A minibinder against the bacterial protein MreB

A valine on a strand of MreB, the bacterial cell shape-determining protein, sits at the heart of the site studied here, where both a helix and a strand of the binder meet it. All structures and binding outcomes below come from computation, and none has been tested experimentally.

Target sequence: MVGTTEVAVISLNGVVYSSSVRIGGDRFDEAIINYVRRNYGSLIGEATAERIKHEIGSAYPGDEVREIEVRGRNLAEGVPRGFTLNSNEILEALQEPLTGIVSAVMVALEQCPPELASDISERGMVLTGGGALLRNLDRLLMEETGIPVVVAEDPLTCVARGGGKALEMIDMHGGDLFSEE

Starting binder: RRLDDLEGETVEFRVRFRDRSGEVRTYRVTLPAADALNPEDFARALLAPVRAADGEEGPFEVLSIRDSSDRRRR

Here is the predicted structure of the unmutated complex.
Amino acid sequence: MVGTTEVAVISLNGVVYSSSVRIGGDRFDEAIINYVRRNYGSLIGEATAERIKHEIGSAYPGDEVREIEVRGRNLAEGVPRGFTLNSNEILEALQEPLTGIVSAVMVALEQCPPELASDISERGMVLTGGGALLRNLDRLLMEETGIPVVVAEDPLTCVARGGGKALEMIDMHGGDLFSEE
Amino acid sequence: RRLDDLEGETVEFRVRFRDRSGEVRTYRVTLPAADALNPEDFARALLAPVRAADGEEGPFEVLSIRDSSDRRRR
Repeated sequence: MVGTTEVAVISLNGVVYSSSVRIGGDRFDEAIINYVRRNYGSLIGEATAERIKHEIGSAYPGDEVREIEVRGRNLAEGVPRGFTLNSNEILEALQEPLTGIVSAVMVALEQCPPELASDISERGMVLTGGGALLRNLDRLLMEETGIPVVVAEDPLTCVARGGGKALEMIDMHGGDLFSEE
Repeated sequence: RRLDDLEGETVEFRVRFRDRSGEVRTYRVTLPAADALNPEDFARALLAPVRAADGEEGPFEVLSIRDSSDRRRR
């Protein structure tokens, strides 16, 4: 299953617009892998790309530049080499998939009746799932749309059990919040 | 555990709200697991505290953006 971003306008009477694009965490990881190949002549694996994304990845310019040291297989020499990446480079690497997400949101706003778009513009939008975990995606969307953004973070969840509470990691990335399994 | 294994239970999410000025506020939302599985109920539950602070009542329209990624990701 490849990662997707789903955009939906939900009214009192149900979904009035929905769209799905094949842009998710795996597309971000691929963008980082391709950037490193092109700019450092090096191959890195998906696990390394995911670590880079987690540690210094961002959808929007920040106040501080972050750095990470990584190792990859240098293509010209065929041996491992270390190099340093910074958050500005990763922001550049992610532009194509991020533009796709922004475009999908803008189309959704454009396709819904003006009355609904106006109400959404005043009240906000909701981000959920894996796309919400890329640092500053909420900021990118707010800056591009002018619409306030609510983000659900799901690494820690509290569940009531037997008259008490237990802190558990709930697998919201069981991919399908709408799955019946 | 998976969310769909929690029938009859409640779950709590940490939620971040970014307003038009770029300021971020954090709050928690508690809702039945069944509601979290429904995209409409989930989106409304996440946004409801912001709307309540503005004194608004009743159902409302929401723009929902959701990443449907592989369960093993991250």

That valine is the target's Val126. In the starting model, the binder's second helix covers it and the third strand hydrogen-bonds to its backbone, while the first strand runs alongside target Val149 to Glu153. All substitutions are in the binder, and each round is made on, and compared with, the best design so far.

Round 1. Asn38Tyr is predicted to impair binding severely. Asn38 lies in a loop and has no lasting contact with the target, yet with tyrosine the binder cannot be placed reliably. The contacts do not explain this, and asparagine stays.

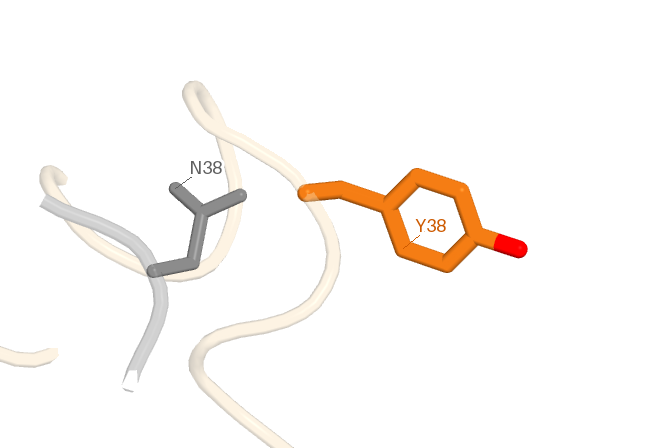
Asn38Tyr is laid onto the earlier pose, with the old side chain in gray and the new in orange; target residues, blue in these close-ups, are too distant to be drawn. Each close-up shows one of several predicted models, with close polar atoms joined by dashes; only those that persist from model to model count as bonds in the text.

Round 2. Asp19Pro comes out far behind in the prediction. Asp19, on the first strand, only grazes target Met142 and Pro148, and the variant has no dependable placement. Proline lacks an amide hydrogen and restricts the backbone, so it may distort the strand beside binder Arg18, which pairs with target Val149.

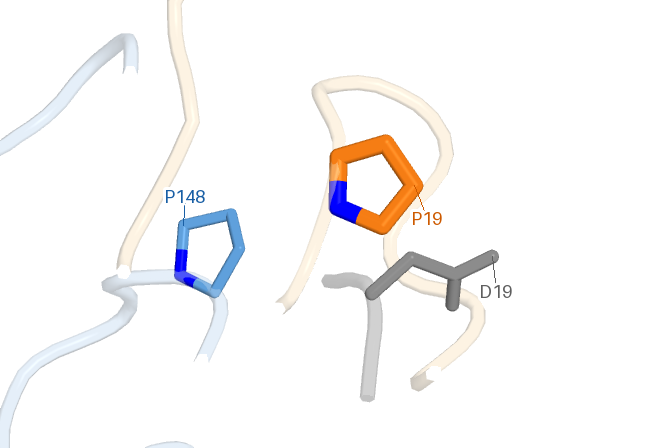
Asp19Pro is laid onto the earlier pose, near target Pro148.

Round 3. Glu61Pro is predicted to improve binding and is carried forward. Glu61, in the loop before the third strand, rests against target Ser11 and Leu116, with its negative charge close to Asp119. Proline contacts Leu116 and Asp119 without that charge, so it probably relieves a repulsion and may also stiffen the loop. Elsewhere, binder Thr10 and Glu12 gain backbone hydrogen bonds to target Leu156, Thr157 and Val159, while the binder's N-terminus loses contacts with Ile170 to Met172.

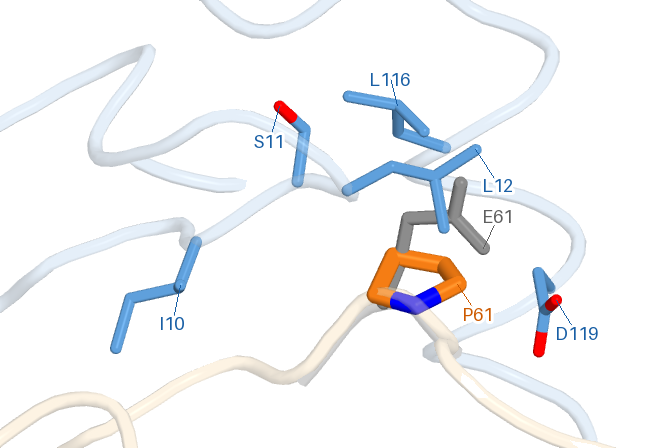
Glu61Pro is shown with target Ser11, Leu116 and Asp119.

Round 4. Leu46Trp + Asp54Gln + Ser69Glu is predicted to impair binding greatly. Beforehand, Leu46 on the second helix lies against target Val126 and Ala152, Asp54 forms a salt bridge with Arg123, and Ser69 hydrogen-bonds to the Gly25 backbone. The variant cannot be positioned with confidence. Crowding by tryptophan and loss of the charge pair are both plausible causes, but the substitutions cannot be judged separately.

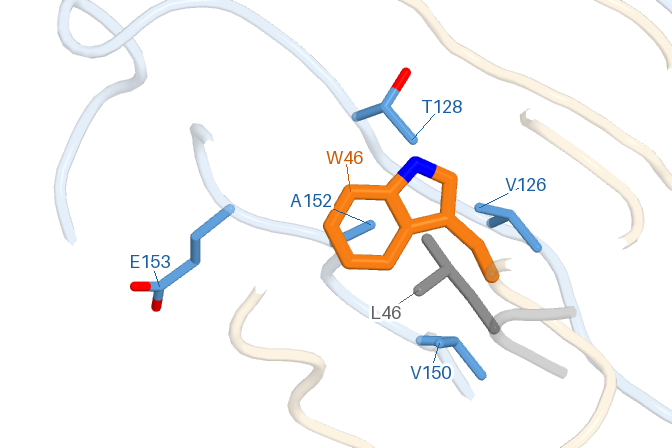
Leu46Trp is shown with target Val126, Thr128, Val150 and Ala152.

Round 5. Thr10Phe + Val11Trp + Glu40Leu comes out behind in the prediction. On the first strand, Phe10 keeps threonine's backbone hydrogen bond to target Val159, and Trp11 settles against Cys158, which valine only brushes. On the second helix, Leu40 retains glutamate's contact with target Ile10 but loses the one with target Val15. The added hydrophobic bulk brings no net benefit, though no single substitution can be blamed.

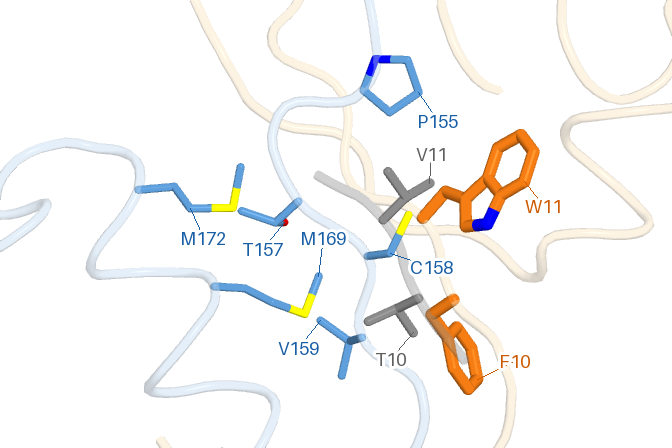
Val11Trp and Thr10Phe are shown with target Pro155, Thr157, Cys158 and Val159.

Round 6. With Arg18Ala + Arg44Lys + Glu56Asp, the design falls far behind in the prediction. Arg18 lies across target Asp138, Arg139 and Met142, forming a salt bridge with Asp138 despite the like charge of Arg139. Binder Arg44 hydrogen-bonds to the target's Ser11 backbone, and Glu56 pairs with Arg123. No reliable complex emerges for the variant. Alanine removes the Arg18 side-chain interactions, making it a likely cause, but the shorter lysine and aspartate may also fail to reach their partners.

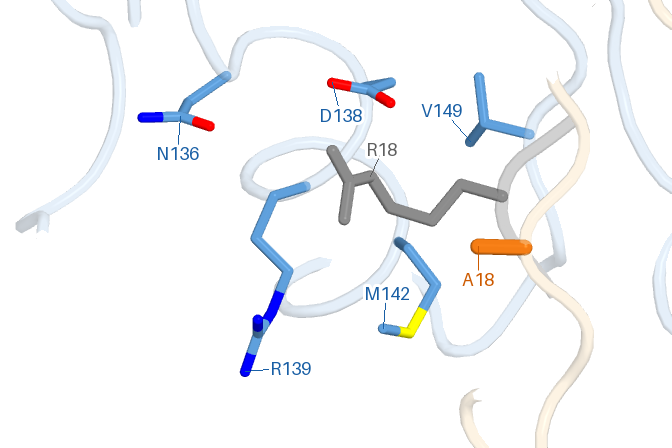
Arg18Ala is shown with target Asp138, Arg139, Met142 and Val149.

Round 7. Leu47Glu is predicted to impair binding sharply. Leu47 projects from the second helix onto target Val126, and with glutamate the binder's position becomes uncertain. Burying a carboxylate against a nonpolar surface is costly, which probably accounts for the loss.

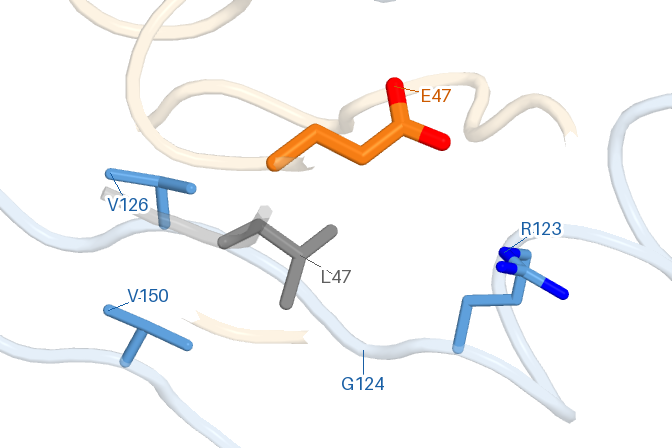
Leu47Glu is shown with target Arg123, Gly124, Val126 and Val150.

Round 8. Val11Tyr + Arg44Met + Leu63Tyr ends up far behind in the prediction. Val11 has only marginal contacts near target Cys158, and Arg44 bonds to the Ser11 backbone. Leu63, on the third strand, nestles among target Leu109, Ile120 and Met125 while pairing with the Val126 backbone. The variant finds no convincing placement. Tyrosine may be too large and polar for the Leu63 pocket, although that substitution is not tested alone.

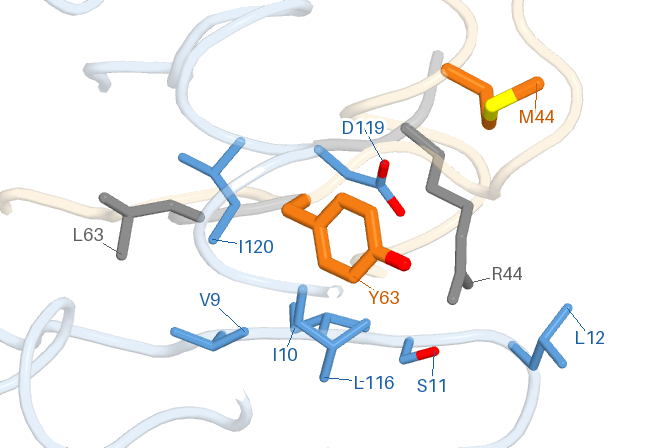
Leu63Tyr and Arg44Met are shown with target Ile10, Ser11, Leu116 and Ile120.

Round 9. Phe42Ile is predicted to impair binding by a wide margin. Phe42, on the second helix, leans on target Thr128, whereas isoleucine keeps no steady contact. Binder Asp67 gains contacts with target Gly130 and Gly131, but the first strand loses contacts with Leu156, Thr157 and Val159. The shorter, branched side chain apparently cannot span the gap that the ring fills.

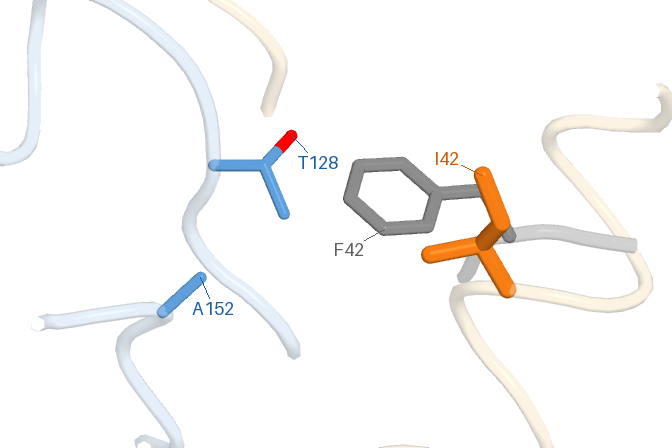
Phe42Ile is shown with target Thr128 and Ala152.

Round 10. Val15Tyr + Leu37Tyr + Ile65Trp comes out far behind in the prediction. Binder Val15 touches target Val150, Leu37 on the first helix touches Leu177, and Ile65 on the third strand fits among Val105, Met125 and Leu127. With large aromatics at these positions, no trustworthy complex is obtained. Overcrowding is a reasonable inference, but it cannot be assigned to one position.

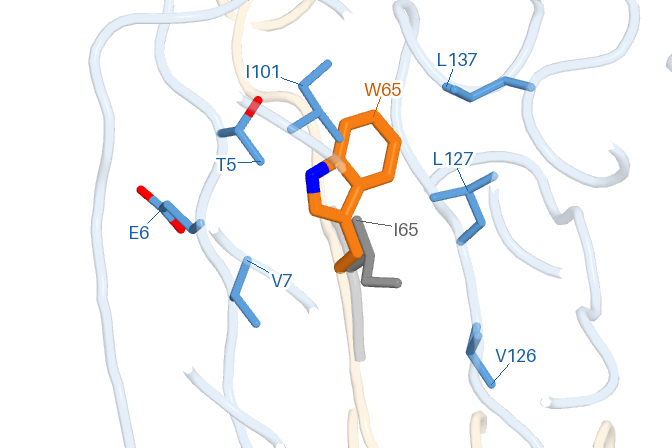
Ile65Trp is shown with target Val7, Ile101, Val126 and Leu127.

Round 11. Ser64His comes out ahead in the prediction and is kept. Ser64, on the third strand, offers only backbone hydrogen bonding to target Ala8. Histidine preserves this, lays its ring against Val126 and hydrogen-bonds to Thr128. A ring with polar nitrogens appears well suited to a spot where a nonpolar side chain adjoins a hydroxyl group. Binder Arg16 also gains contact with target Glu153.

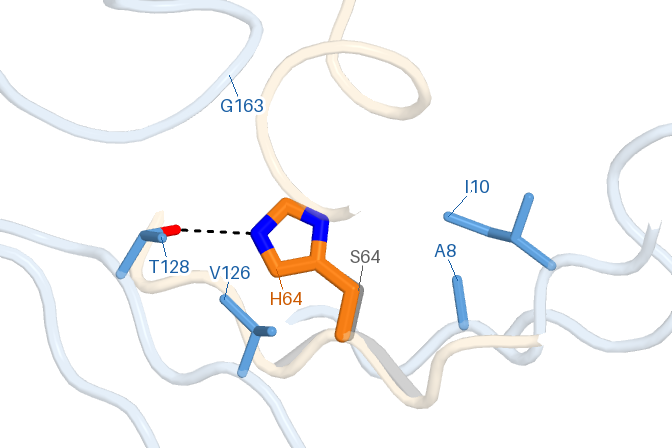
Ser64His is shown with target Ala8, Ile10, Val126 and Thr128.

Round 12. Gly8Arg + Leu63Val + Ser69Arg is predicted to impair binding. Loop position 8 stays clear of the target, and position 69 trades glancing contacts with target Gly3, Thr4 and Gly25 for one with Met1. Val63 keeps the Val126 backbone pairing and the Met125 contact but no longer reaches Leu109 or Ile120, and the binder shifts. An underfilled pocket may be responsible, though the arginines could contribute.

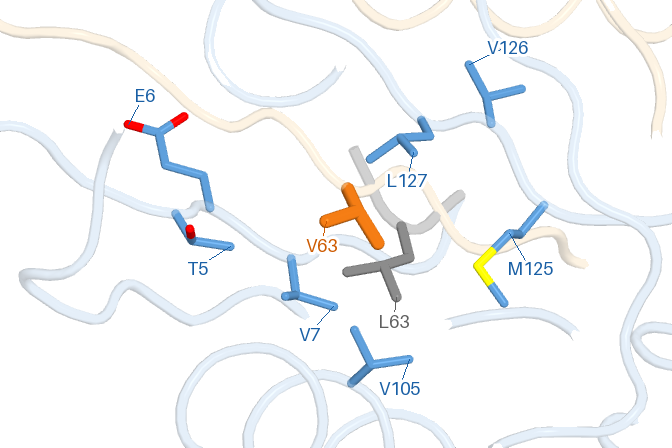
Leu63Val is shown with target Val105, Met125 and Val126, with the old binder laid onto the new pose.

Round 13. Thr26Asp + Thr30Val + Arg44Leu is predicted to improve binding and becomes the best design so far. Positions 26 and 30, on the second strand, make no steady target contact before or after. Leu44 replaces arginine's hydrogen bond to the target's Ser11 backbone with a nonpolar contact to Ile10. The binder shifts, bringing Leu37 onto target Val159, Phe42 onto Pro155 and Val50 onto Val150, while Arg14 lets go of Glu153. Broader hydrophobic contact may explain the gain, but the credit belongs to the set.

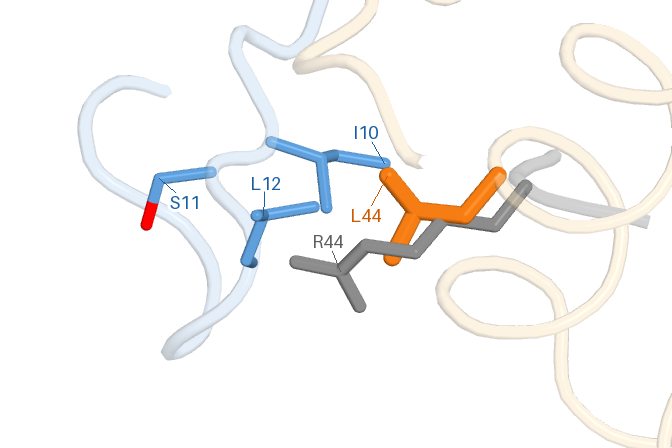
Arg44Leu is shown with target Ile10, Ser11 and Leu12.

Round 14. His64Ser drops the design far behind in the prediction. Serine retains the backbone pairing with target Ala8 but loses the Val126 contact and the Thr128 hydrogen bond. The binder moves, with Arg14 regaining target Glu153 and Leu37 leaving Val159. This reversal of round 11 supports the value of histidine in a second background.

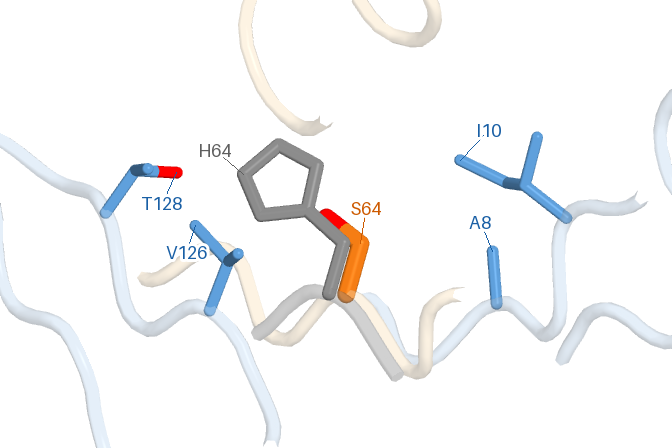
His64Ser is shown with target Ala8, Ile10, Val126 and Thr128.

Round 15. Phe17Arg + Pro59Ser + His64Tyr is predicted to impair binding substantially. Arg17, on the first strand, still meets target Pro148 and Val150 but brings a charge to that nonpolar patch. In the loop, Ser59 only skims target Leu12, where proline sits firmly. Tyr64 contacts target Ile10, Val126 and Thr128 but lacks histidine's hydrogen bond to Thr128, and binder Phe42 and Leu44 lose Thr128 and Ile10, respectively. Any of these changes could contribute.

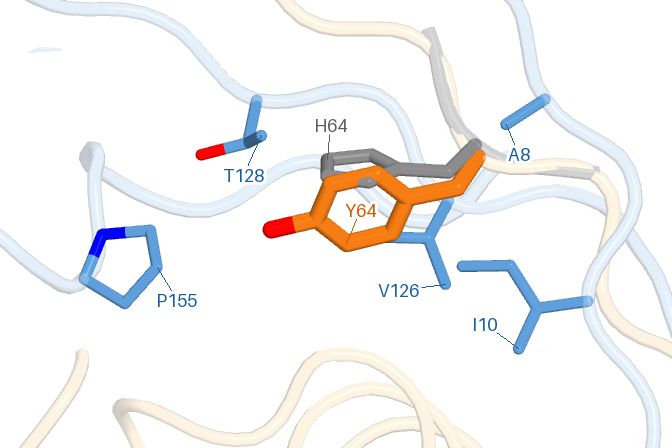
His64Tyr is shown with target Ala8, Ile10, Val126 and Thr128.

The best design overall is that of round 13, which carries Thr26Asp + Thr30Val + Arg44Leu + Glu61Pro + Ser64His. It comes out far ahead of the start in the prediction, with a confidently modelled interface.

Final binder: RRLDDLEGETVEFRVRFRDRSGEVRDYRVVLPAADALNPEDFALALLAPVRAADGEEGPFPVLHIRDSSDRRRR

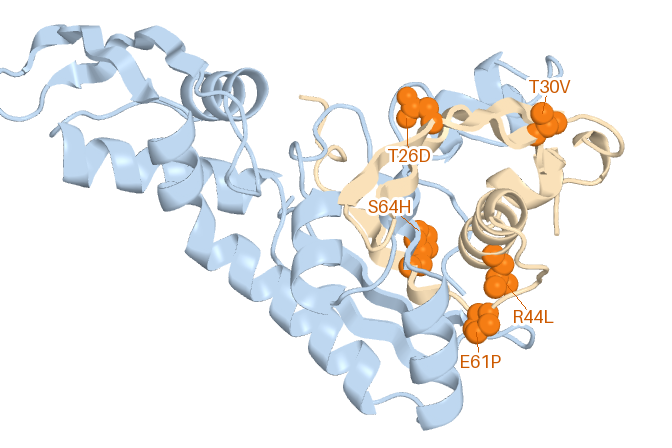
The final complex is shown with the target in pale blue, the binder in pale orange and the side chains that differ from the start as orange spheres.

Against this site, the predictions favor a binder whose strands pair with the target's backbone: positions 16 and 18 with Val151 and Val149, and positions 62 to 67 with Glu6, Ala8, Ile10, Val126 and Thr128. The best-supported side chains are histidine at 64, against target Val126 and Thr128; phenylalanine at 42, reaching Thr128; nonpolar leucine at 47; and uncharged proline at 61, beside Asp119. Less direct evidence, from combined substitutions, favors medium-sized aliphatic residues at 63 and 65 in the pockets around target Met125, leucine at 44 against Ile10, phenylalanine at 17 over Pro148 and Val150, and salt bridges from Arg18 to Asp138 and from Glu56 to Arg123.

The predictions disfavor an acid at binder position 47 or 61, proline at strand position 19, and smaller side chains at 42 or 64. Every variant that introduces tyrosine or tryptophan also comes out behind, although most carry other substitutions, and position 38 shows that even a residue without steady target contact may be unsafe to change.